# Side-chain swaps in a nanobody designed against diaminopimelate epimerase

Target, diaminopimelate epimerase from Cyanophyceae (possibly one domain): MSARLTPRLSFHKYQGLGNDFILVDNRWQSQPCLSPEEAVALCDRRFGVGADGVIFLLPGQEGADFSMRLFNSDGSEAEMCGNGIRCLARFLQDLGIPGRDGAYQIHTLAGRIVPQ

Starting nanobody binder, numbered sequentially along its chain: QVQLQESGGGSVQPGGSLTLSCAASGYDSDDVRYGWFRQAPGKENEGVAAIGGANGETTYADSVKGRFTISRDNAKDTVYLRMNSLKPEDTAIYYCASYDESSNFRSAELYWGQGTQVTVSS

The two are predicted to dock like this:
């Protein structure tokens, strides 16, 4: 039951239509690097960075190029979010990762999504 | 490279006072946002106080409002948490965290230190 704080977190803020998200390149492991409670703290606009949620870019699974997990600012997990997937695709482009034939194959809790 | 070093923790009796310090190195901007967080045994991490970059806006958790004061000395790149009227429930490890608000929002680093223990007991 000990709390865990990571010593350093690289993050990026992206905005969609009316939402902002903290994006984390989490490709070194298959599980989010933050717990839901840590994501709540990070999203807190008073004490943290402030956002509507945290999006984790994870290694691919089930044949996808990458996976996405999203913790909302209240600690719940979204299965998919249209604004979120658009932010993730932009994040991949900003990281210099080319899409396969101009697209990314992304595993989500709601299934496979192919943003352009 | 940014480093944060907390200090000033210790043991005090209820009603006592302590001042925590968070010394930062490696920033070249006054637009750094700082926050204090704490974790008590068996409890979740919680935000305590924050101070914004250039405008110095402060925010406090309801549980410490009126008792704790956050401040900063830009000349020393140091943030302070003055804690008065301490209660046993304030017992926790206190962490300082920071990031530079002036950096490109597309790429930023959140840093935190190793923490400093505050114990309030009779």
């Amino acid at each position: 039951m000990s709390a865990r704080l990571t010593p350093r977190l690289s993050f990026h803020k992206y905005q969609g239509l009316g939402n902002d998200f903290i994006l984390v390149d989490n490709r070194w492991q298959s599980q989010p690097c933050l717990s839901p409670e840590e994501a709540v703290a990070l999203c807190d606009r008073r004490f943290g960075v402030g956002a509507d949620g945290v999006i984790f870019l994870l290694p691919g699974q089930e044949g996808a190029d990458f996976s996405m997990r999203l913790f909302n600012s209240d600690g719940s997990e979204a299965e998919m979010c249209g604004n979120g997937i658009r932010c993730l695709a932009r994040f991949l482009q900003d990281l210099g990762i080319p899409g396969r034939d101009g697209a990314y194959q992304i595993h989500t809790l709601a299934g496979r999504i192919v943003p352009q | 490279q940014v480093q944060l070093q907390e200090s000033g923790g210790g043991s005090v009796q209820p009603g006592g006072s302590l001042t925590l310090s968070c010394a930062a190195s490696g920033y070249d901007s006054d637009d750094v946002r700082y926050g204090w967080f704490r974790q008590a045994p068996g409890k979740e991490n919680e935000g305590v106080a924050a101070i914004g970059g250039a405008n110095g806006e402060t925010t406090y958790a309801d549980s410490v409002k009126g008792r704790f004061t956050i401040s900063r000395d830009n000349a020393k790149d140091t943030v302070y948490l003055r804690m008065n009227s301490l209660k046993p429930e304030d017992t926790a490890i206190y962490y300082c965290a920071s990031y530079d608000e002036s950096s490109n929002f597309r790429s930023a680093e959140l840093y935190w230190g190793q923490g400093t223990q505050v114990t309030v007991s009779s």

All structures and binding effects described here were inferred by computation, not observed in experiments.

## Trial 1: asparagine in place of Ser107, serine in place of Leu110

Predicted affinity fell sharply with these CDR3 swaps, which were dropped. Leu110 had rested against target Phe11 and made a backbone hydrogen bond with target Leu9. Losing its hydrophobic bulk may have mattered, but the variant could not be placed reliably.

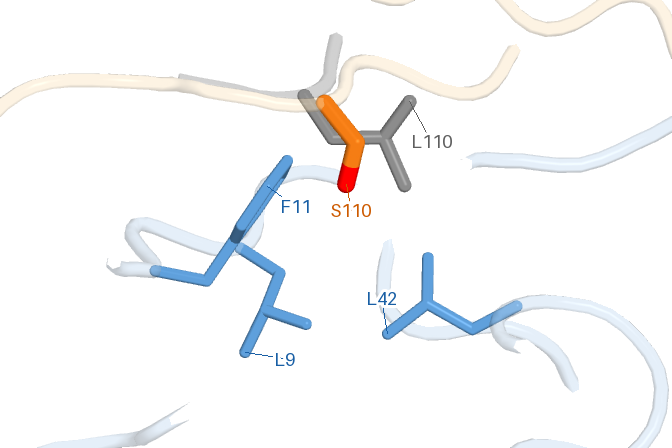
Serine in place of Leu110 near target Leu9, Phe11 and Leu42, with the old side chain gray, the new orange and the target blue. The close-ups each come from a single predicted structure, whose polar contacts are dashed; the discussion ignores those that don't recur across predictions.

## Trial 2: isoleucine in place of Ala108, glutamine in place of Leu110

Predicted affinity held level, and neither swap was kept. Ile108 retained the backbone bond to target Phe11 but shifted its packing to target Val49. Gln110 still lay against Phe11 while losing the Leu9 bond, so gains and losses perhaps cancelled.

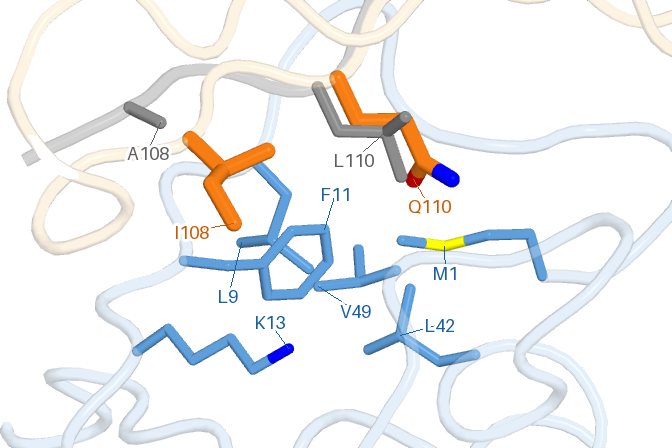
Isoleucine in place of Ala108 and glutamine in place of Leu110, near target Leu9, Phe11 and Val49.

## Trial 3: asparagine in place of Arg33, lysine in place of Leu110

This discarded variant was far less likely to bind, by the model, and had no dependable pose. In CDR1, Arg33 had hydrogen-bonded to the backbone of target Arg46. Asparagine may have been too short, or lysine's charge unwelcome beside target Phe11.

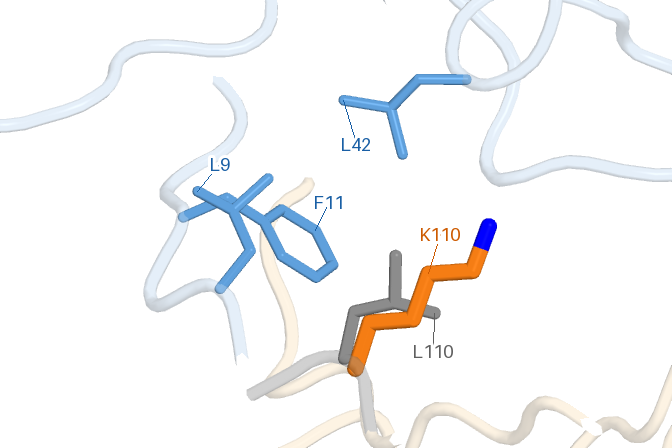
Lysine in place of Leu110, near target Leu9, Phe11 and Leu42.

## Trial 4: isoleucine in place of Phe105, lysine in place of Ser107

Predicted affinity was essentially unchanged, so the starting design stayed. Position 105 lost its backbone bond with target Lys13, but the binder's Arg106 took it over, a possible compensation. The longer Lys107 settled against target His12.

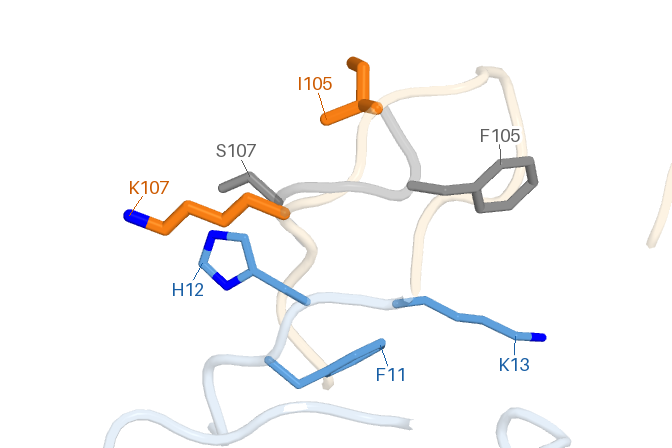
Isoleucine in place of Phe105 and lysine in place of Ser107, near target Phe11, His12 and Lys13.

## Trial 5: glutamate in place of Thr59, glycine in place of Ser107, alanine in place of Glu109, arginine in place of Tyr111

Predicted affinity fell steeply, and the swaps were set aside. Glu109 had formed a salt bridge with target Arg8, against which Tyr111 lay. Removing the acid and adding a positive charge might have repelled Arg8, though no trustworthy pose emerged to show this.

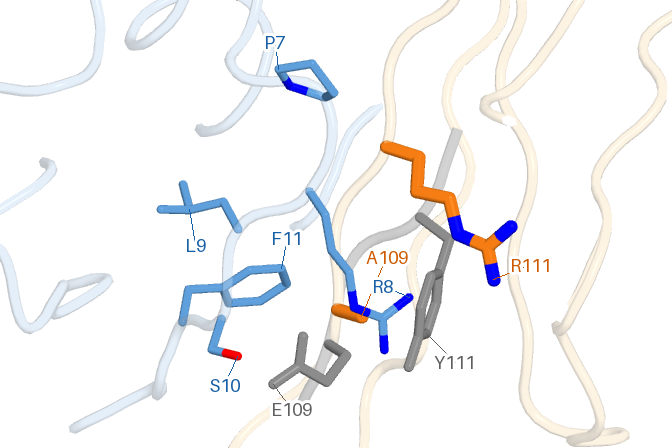
Alanine in place of Glu109 and arginine in place of Tyr111, near target Arg8 and Ser10.

## Trial 6: histidine in place of Tyr99, glycine in place of Phe105

Predicted affinity rose, making this the best design so far. His99 still touched target Val49 but no longer Phe11, and Gly105 preserved the backbone bond with target Lys13. No new contact explained the gain; glycine's flexibility may have eased the CDR3 backbone.

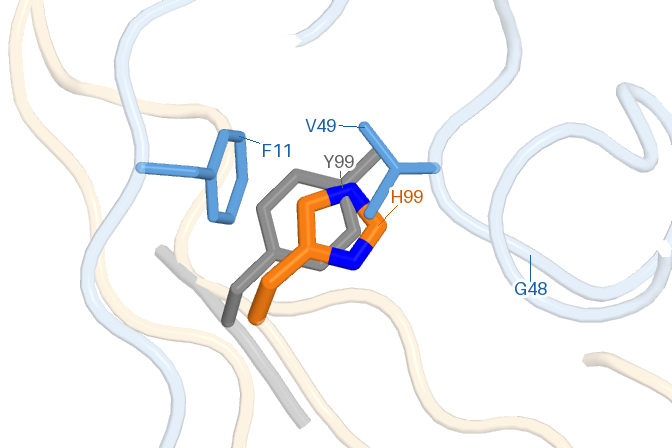
Histidine in place of Tyr99, near target Phe11, Gly48 and Val49.

## Trial 7: glutamate in place of Arg106, glutamate in place of Ser107, serine in place of Ala108

By the model, this variant was more likely to bind, and all three swaps were carried forward. Arg106 had formed a salt bridge with target Asp94 but sat near target Arg90, so relieving that repulsion may have outweighed losing the bridge. Glu106 only grazed the target, while positions 107 and 108 kept their contacts with target His12 and Phe11.

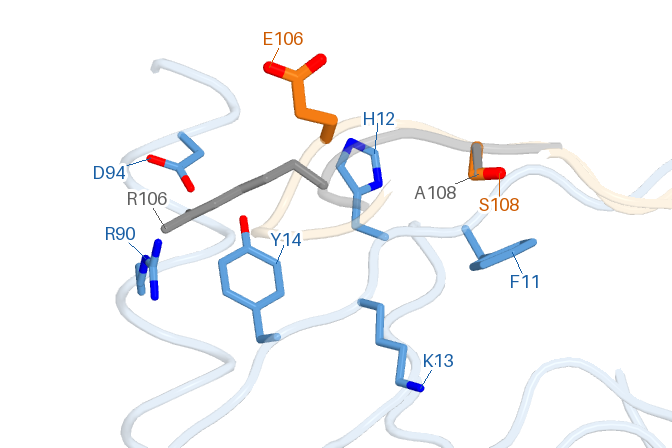
Glutamate in place of Arg106 and serine in place of Ala108, near target Phe11, Arg90 and Asp94.

## Trial 8: glycine in place of Ser103, aspartate in place of Asn104

Predicted affinity rose again, and both swaps joined the best design so far. Where Asn104 had only brushed the target, Asp104 formed a salt bridge with target Arg90 and a hydrogen bond to the backbone of target Gln15. This charge pairing was a plausible cause, although Gly103, lightly touching target Lys13, could have contributed.

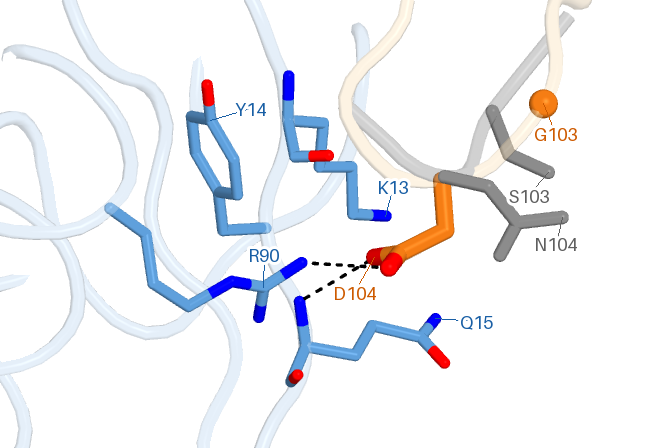
Glycine in place of Ser103 and aspartate in place of Asn104, near target Lys13, Gln15 and Arg90.

## Trial 9: isoleucine in place of Gly103, serine in place of Gly105, leucine in place of Glu109, valine in place of Leu110

A large fall in predicted affinity ruled out this set. Leucine could not reproduce Glu109's salt bridge with target Arg8, and replacing two glycines may have stiffened the loop. Without a credible pose, the cause remained open.

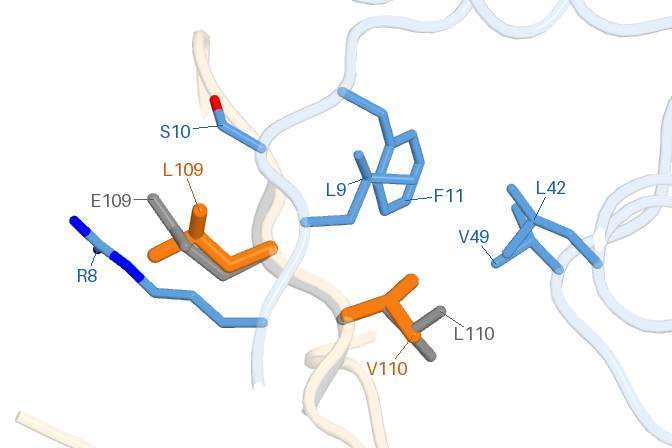
Leucine in place of Glu109 and valine in place of Leu110, near target Arg8, Ser10 and Phe11.

## Trial 10: valine in place of Asp104, leucine in place of Gly105, threonine in place of Ser108, aspartate in place of Tyr111

The model made this variant much less likely to bind, and it was dropped. Its position was uncertain, but valine removed the charge that had paired with target Arg90, and aspartate removed the ring that had lain against target Thr6 and Arg8.

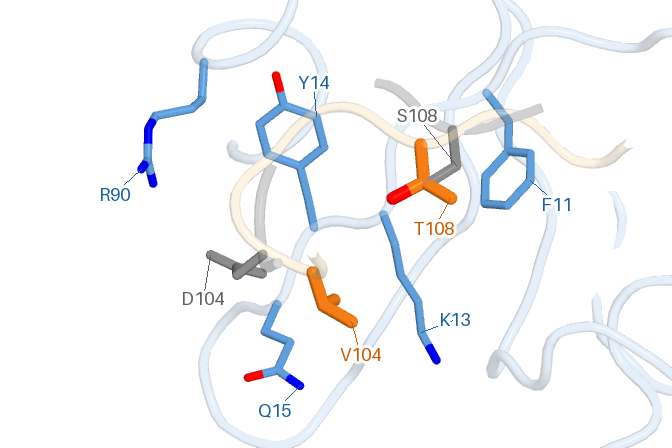
Valine in place of Asp104 and threonine in place of Ser108, near target Phe11, Gln15 and Arg90.

## Trial 11: arginine in place of Ala54, isoleucine in place of Thr58

Predicted affinity hardly moved, and the swaps were not adopted. Neither CDR2 position held a lasting target contact before or after, which probably explained their tolerance.

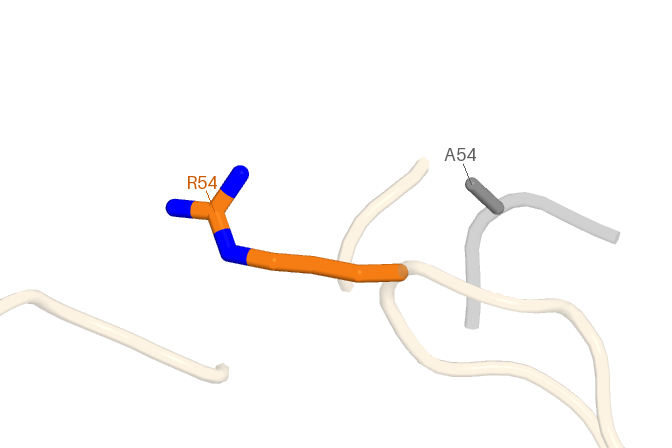
Arginine in place of Ala54, with no target residue close enough to draw.

## Trial 12: phenylalanine in place of Arg33, isoleucine in place of Gly103, methionine in place of Tyr111

Predicted affinity fell, leaving the best design so far unchanged. Phe33 could not make arginine's hydrogen bond to target Arg46, and Met111 kept contact with target Arg8 but not Thr6. The binder's Glu109 also let go of target Ser10, and new contacts elsewhere apparently did not compensate.

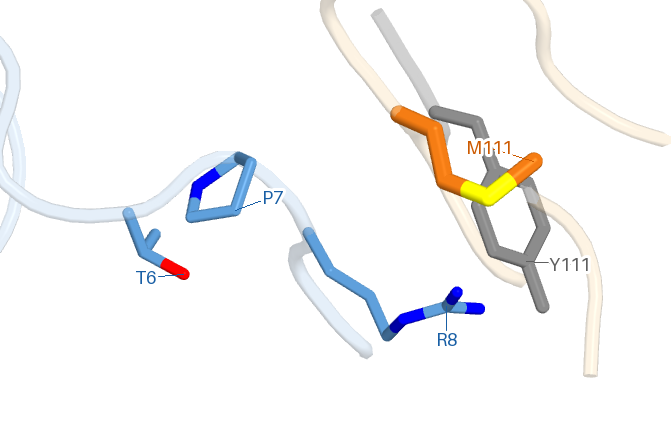
Methionine in place of Tyr111, near target Thr6, Pro7 and Arg8.

## Trial 13: proline in place of Asp104, alanine in place of Gly105

This pair was dropped after predicted affinity fell sharply. Pro104 lost the bonds to target Arg90 and Gln15, and Ala105 lost the backbone bonds to target His12 and Lys13. Both swaps restricted the backbone, which may have kept this part of CDR3 from fitting.

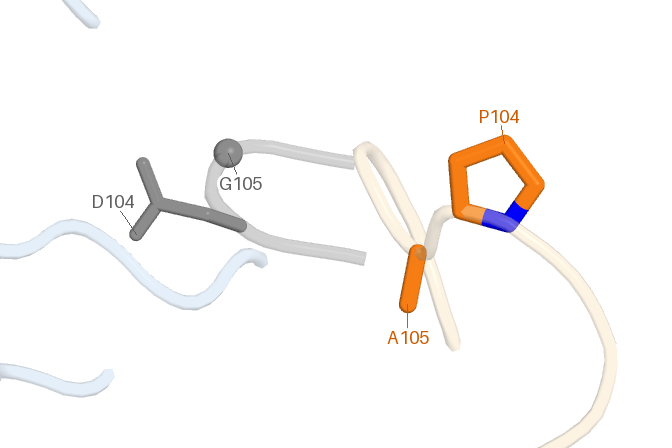
Proline in place of Asp104 and alanine in place of Gly105.

## Trial 14: asparagine in place of Asp104, alanine in place of Gly105, tryptophan in place of Glu109, phenylalanine in place of Leu110

The variant was less likely to bind, by the model, and was not retained. Trp109 spread over target Arg8, Leu9 and Ser10, and Phe110 reached target Val49. That extra packing seemingly could not offset losing both salt bridges and the hydrogen bonds at positions 104 and 105.

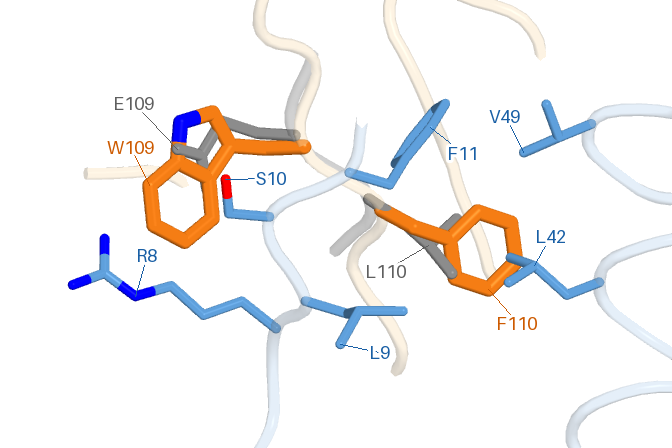
Tryptophan in place of Glu109 and phenylalanine in place of Leu110, near target Arg8, Phe11 and Val49.

## Trial 15: asparagine in place of Asp31, arginine in place of Gly52, valine in place of Ser102, arginine in place of Glu107

Predicted affinity rose, and these swaps entered the best design so far. Val102 gained packing against target Lys13, and Arg107 added a hydrogen bond to target Ser10 while staying on His12. Asn31 and Arg52 made no stable contact, so the CDR3 pair seemed the likelier cause, even though the binder's Leu110 lost its packing.

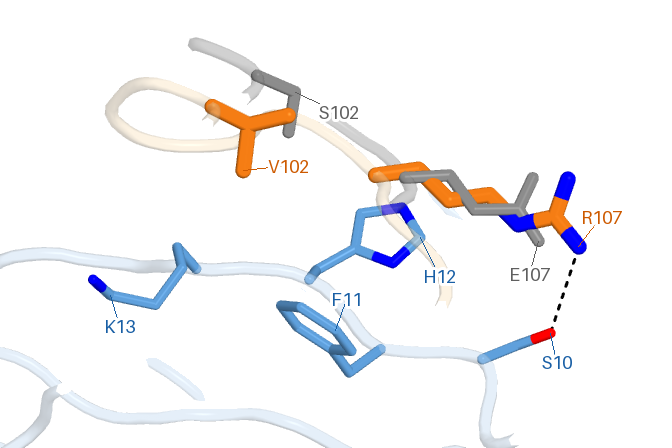
Valine in place of Ser102 and arginine in place of Glu107, near target Ser10, His12 and Lys13.

## Trial 16: arginine in place of Gly103, tyrosine in place of Glu109

Predicted affinity stayed about the same, and neither swap was taken up. Arg103 merely skimmed target Lys13. Tyr109 lay against target Arg8 and Ser10 without glutamate's salt bridge or hydrogen bond, suggesting that its ring, with new packing elsewhere, could substitute.

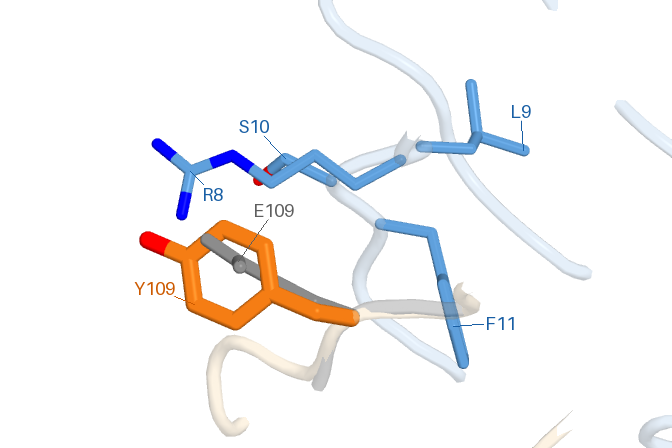
Tyrosine in place of Glu109, near target Arg8 and Ser10.

## Trial 17: lysine in place of Arg33, aspartate in place of Gly103, glutamine in place of Glu109, aspartate in place of Leu110

Binding became far less likely, by the model, and the set was discarded. No pose was convincing, but Gln109 lacked the charge to pair with target Arg8, and Asp110 may have suited the hydrophobic patch around target Phe11 poorly.

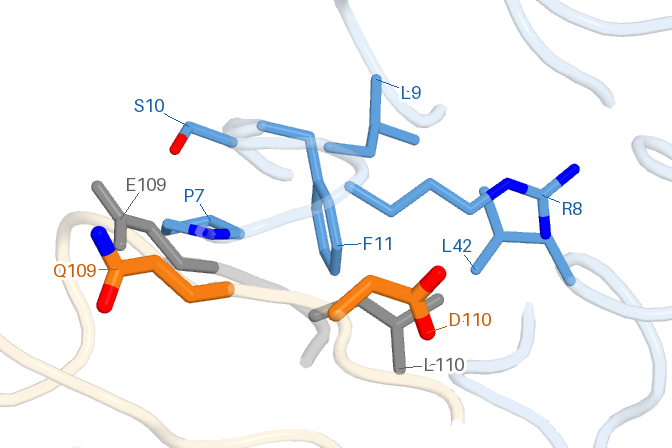
Glutamine in place of Glu109 and aspartate in place of Leu110, near target Arg8, Phe11 and Leu42.

## Trial 18: asparagine in place of Asp104, glutamine in place of Glu106, proline in place of Tyr111

Predicted affinity fell heavily, and these swaps too were dropped. Two negative charges disappeared, including the partner of target Arg90, and proline may have distorted the backbone near target Arg8. The model offered no firm pose to separate these effects.

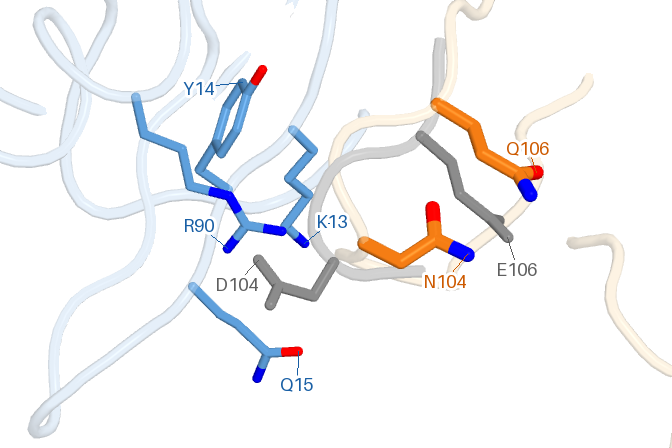
Asparagine in place of Asp104 and glutamine in place of Glu106, near target Lys13, Gln15 and Arg90.

## Trial 19: arginine in place of Thr59, lysine in place of Gly105

With a fall in predicted affinity, this pair was not kept. Lys105 retained the backbone bond to target Lys13 and touched target Tyr14, but brought a probably repulsive charge near target Arg90. In CDR2, Arg59 only grazed target Arg46 and Phe47, where threonine had packed.

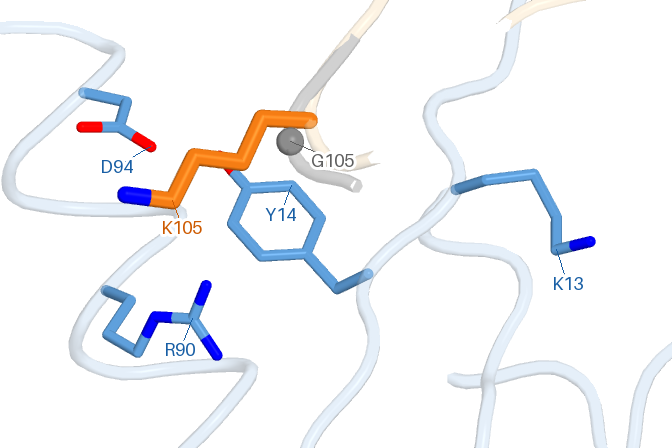
Lysine in place of Gly105, near target Lys13, Tyr14 and Arg90.

## The final design and what the target wants

The best design overall combined the swaps of trials 6, 7, 8 and 15, with a confidently modelled interface and far higher predicted affinity than the start.

Final nanobody: QVQLQESGGGSVQPGGSLTLSCAASGYDSDNVRYGWFRQAPGKENEGVAAIRGANGETTYADSVKGRFTISRDNAKDTVYLRMNSLKPEDTAIYYCASHDEVGDGERSELYWGQGTQVTVSS

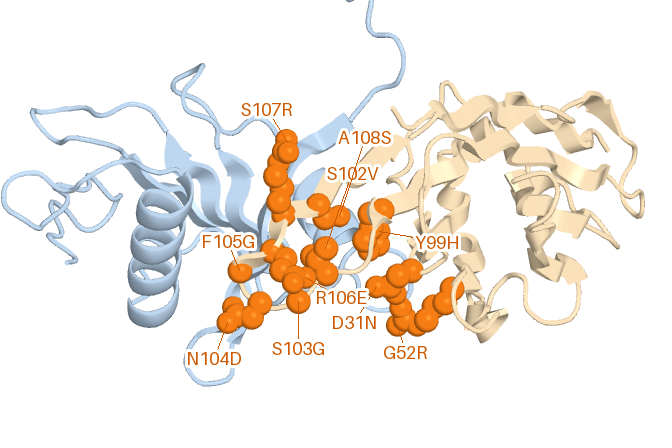
The final complex, with the target pale blue, the binder pale orange and side chains changed from the start as orange spheres.

The predictions favored a CDR3 running along the target from Pro7 to Lys13, held by backbone bonds from binder positions 105, 106, 108 and 110 and framework Trp112. Binder Phe37, Ala50 and Thr59 covered target Phe47, while binder Arg33 bonded to the backbone of target Arg45 and Arg46.

Within CDR3, they favored aspartate at 104 facing target Arg90, flexible glycine at 105, and glutamate or possibly tyrosine at 109 facing target Arg8. Histidine at 99, valine at 102, glutamate at 106, arginine at 107, serine at 108, leucine at 110 and tyrosine at 111 completed the preferred set.

They argued against positive charge near target Arg90, removing the acid at 104, charged residues at 110, and replacing binder Arg33 or Tyr111. Because every trial combined swaps, each single-position preference remained an inference.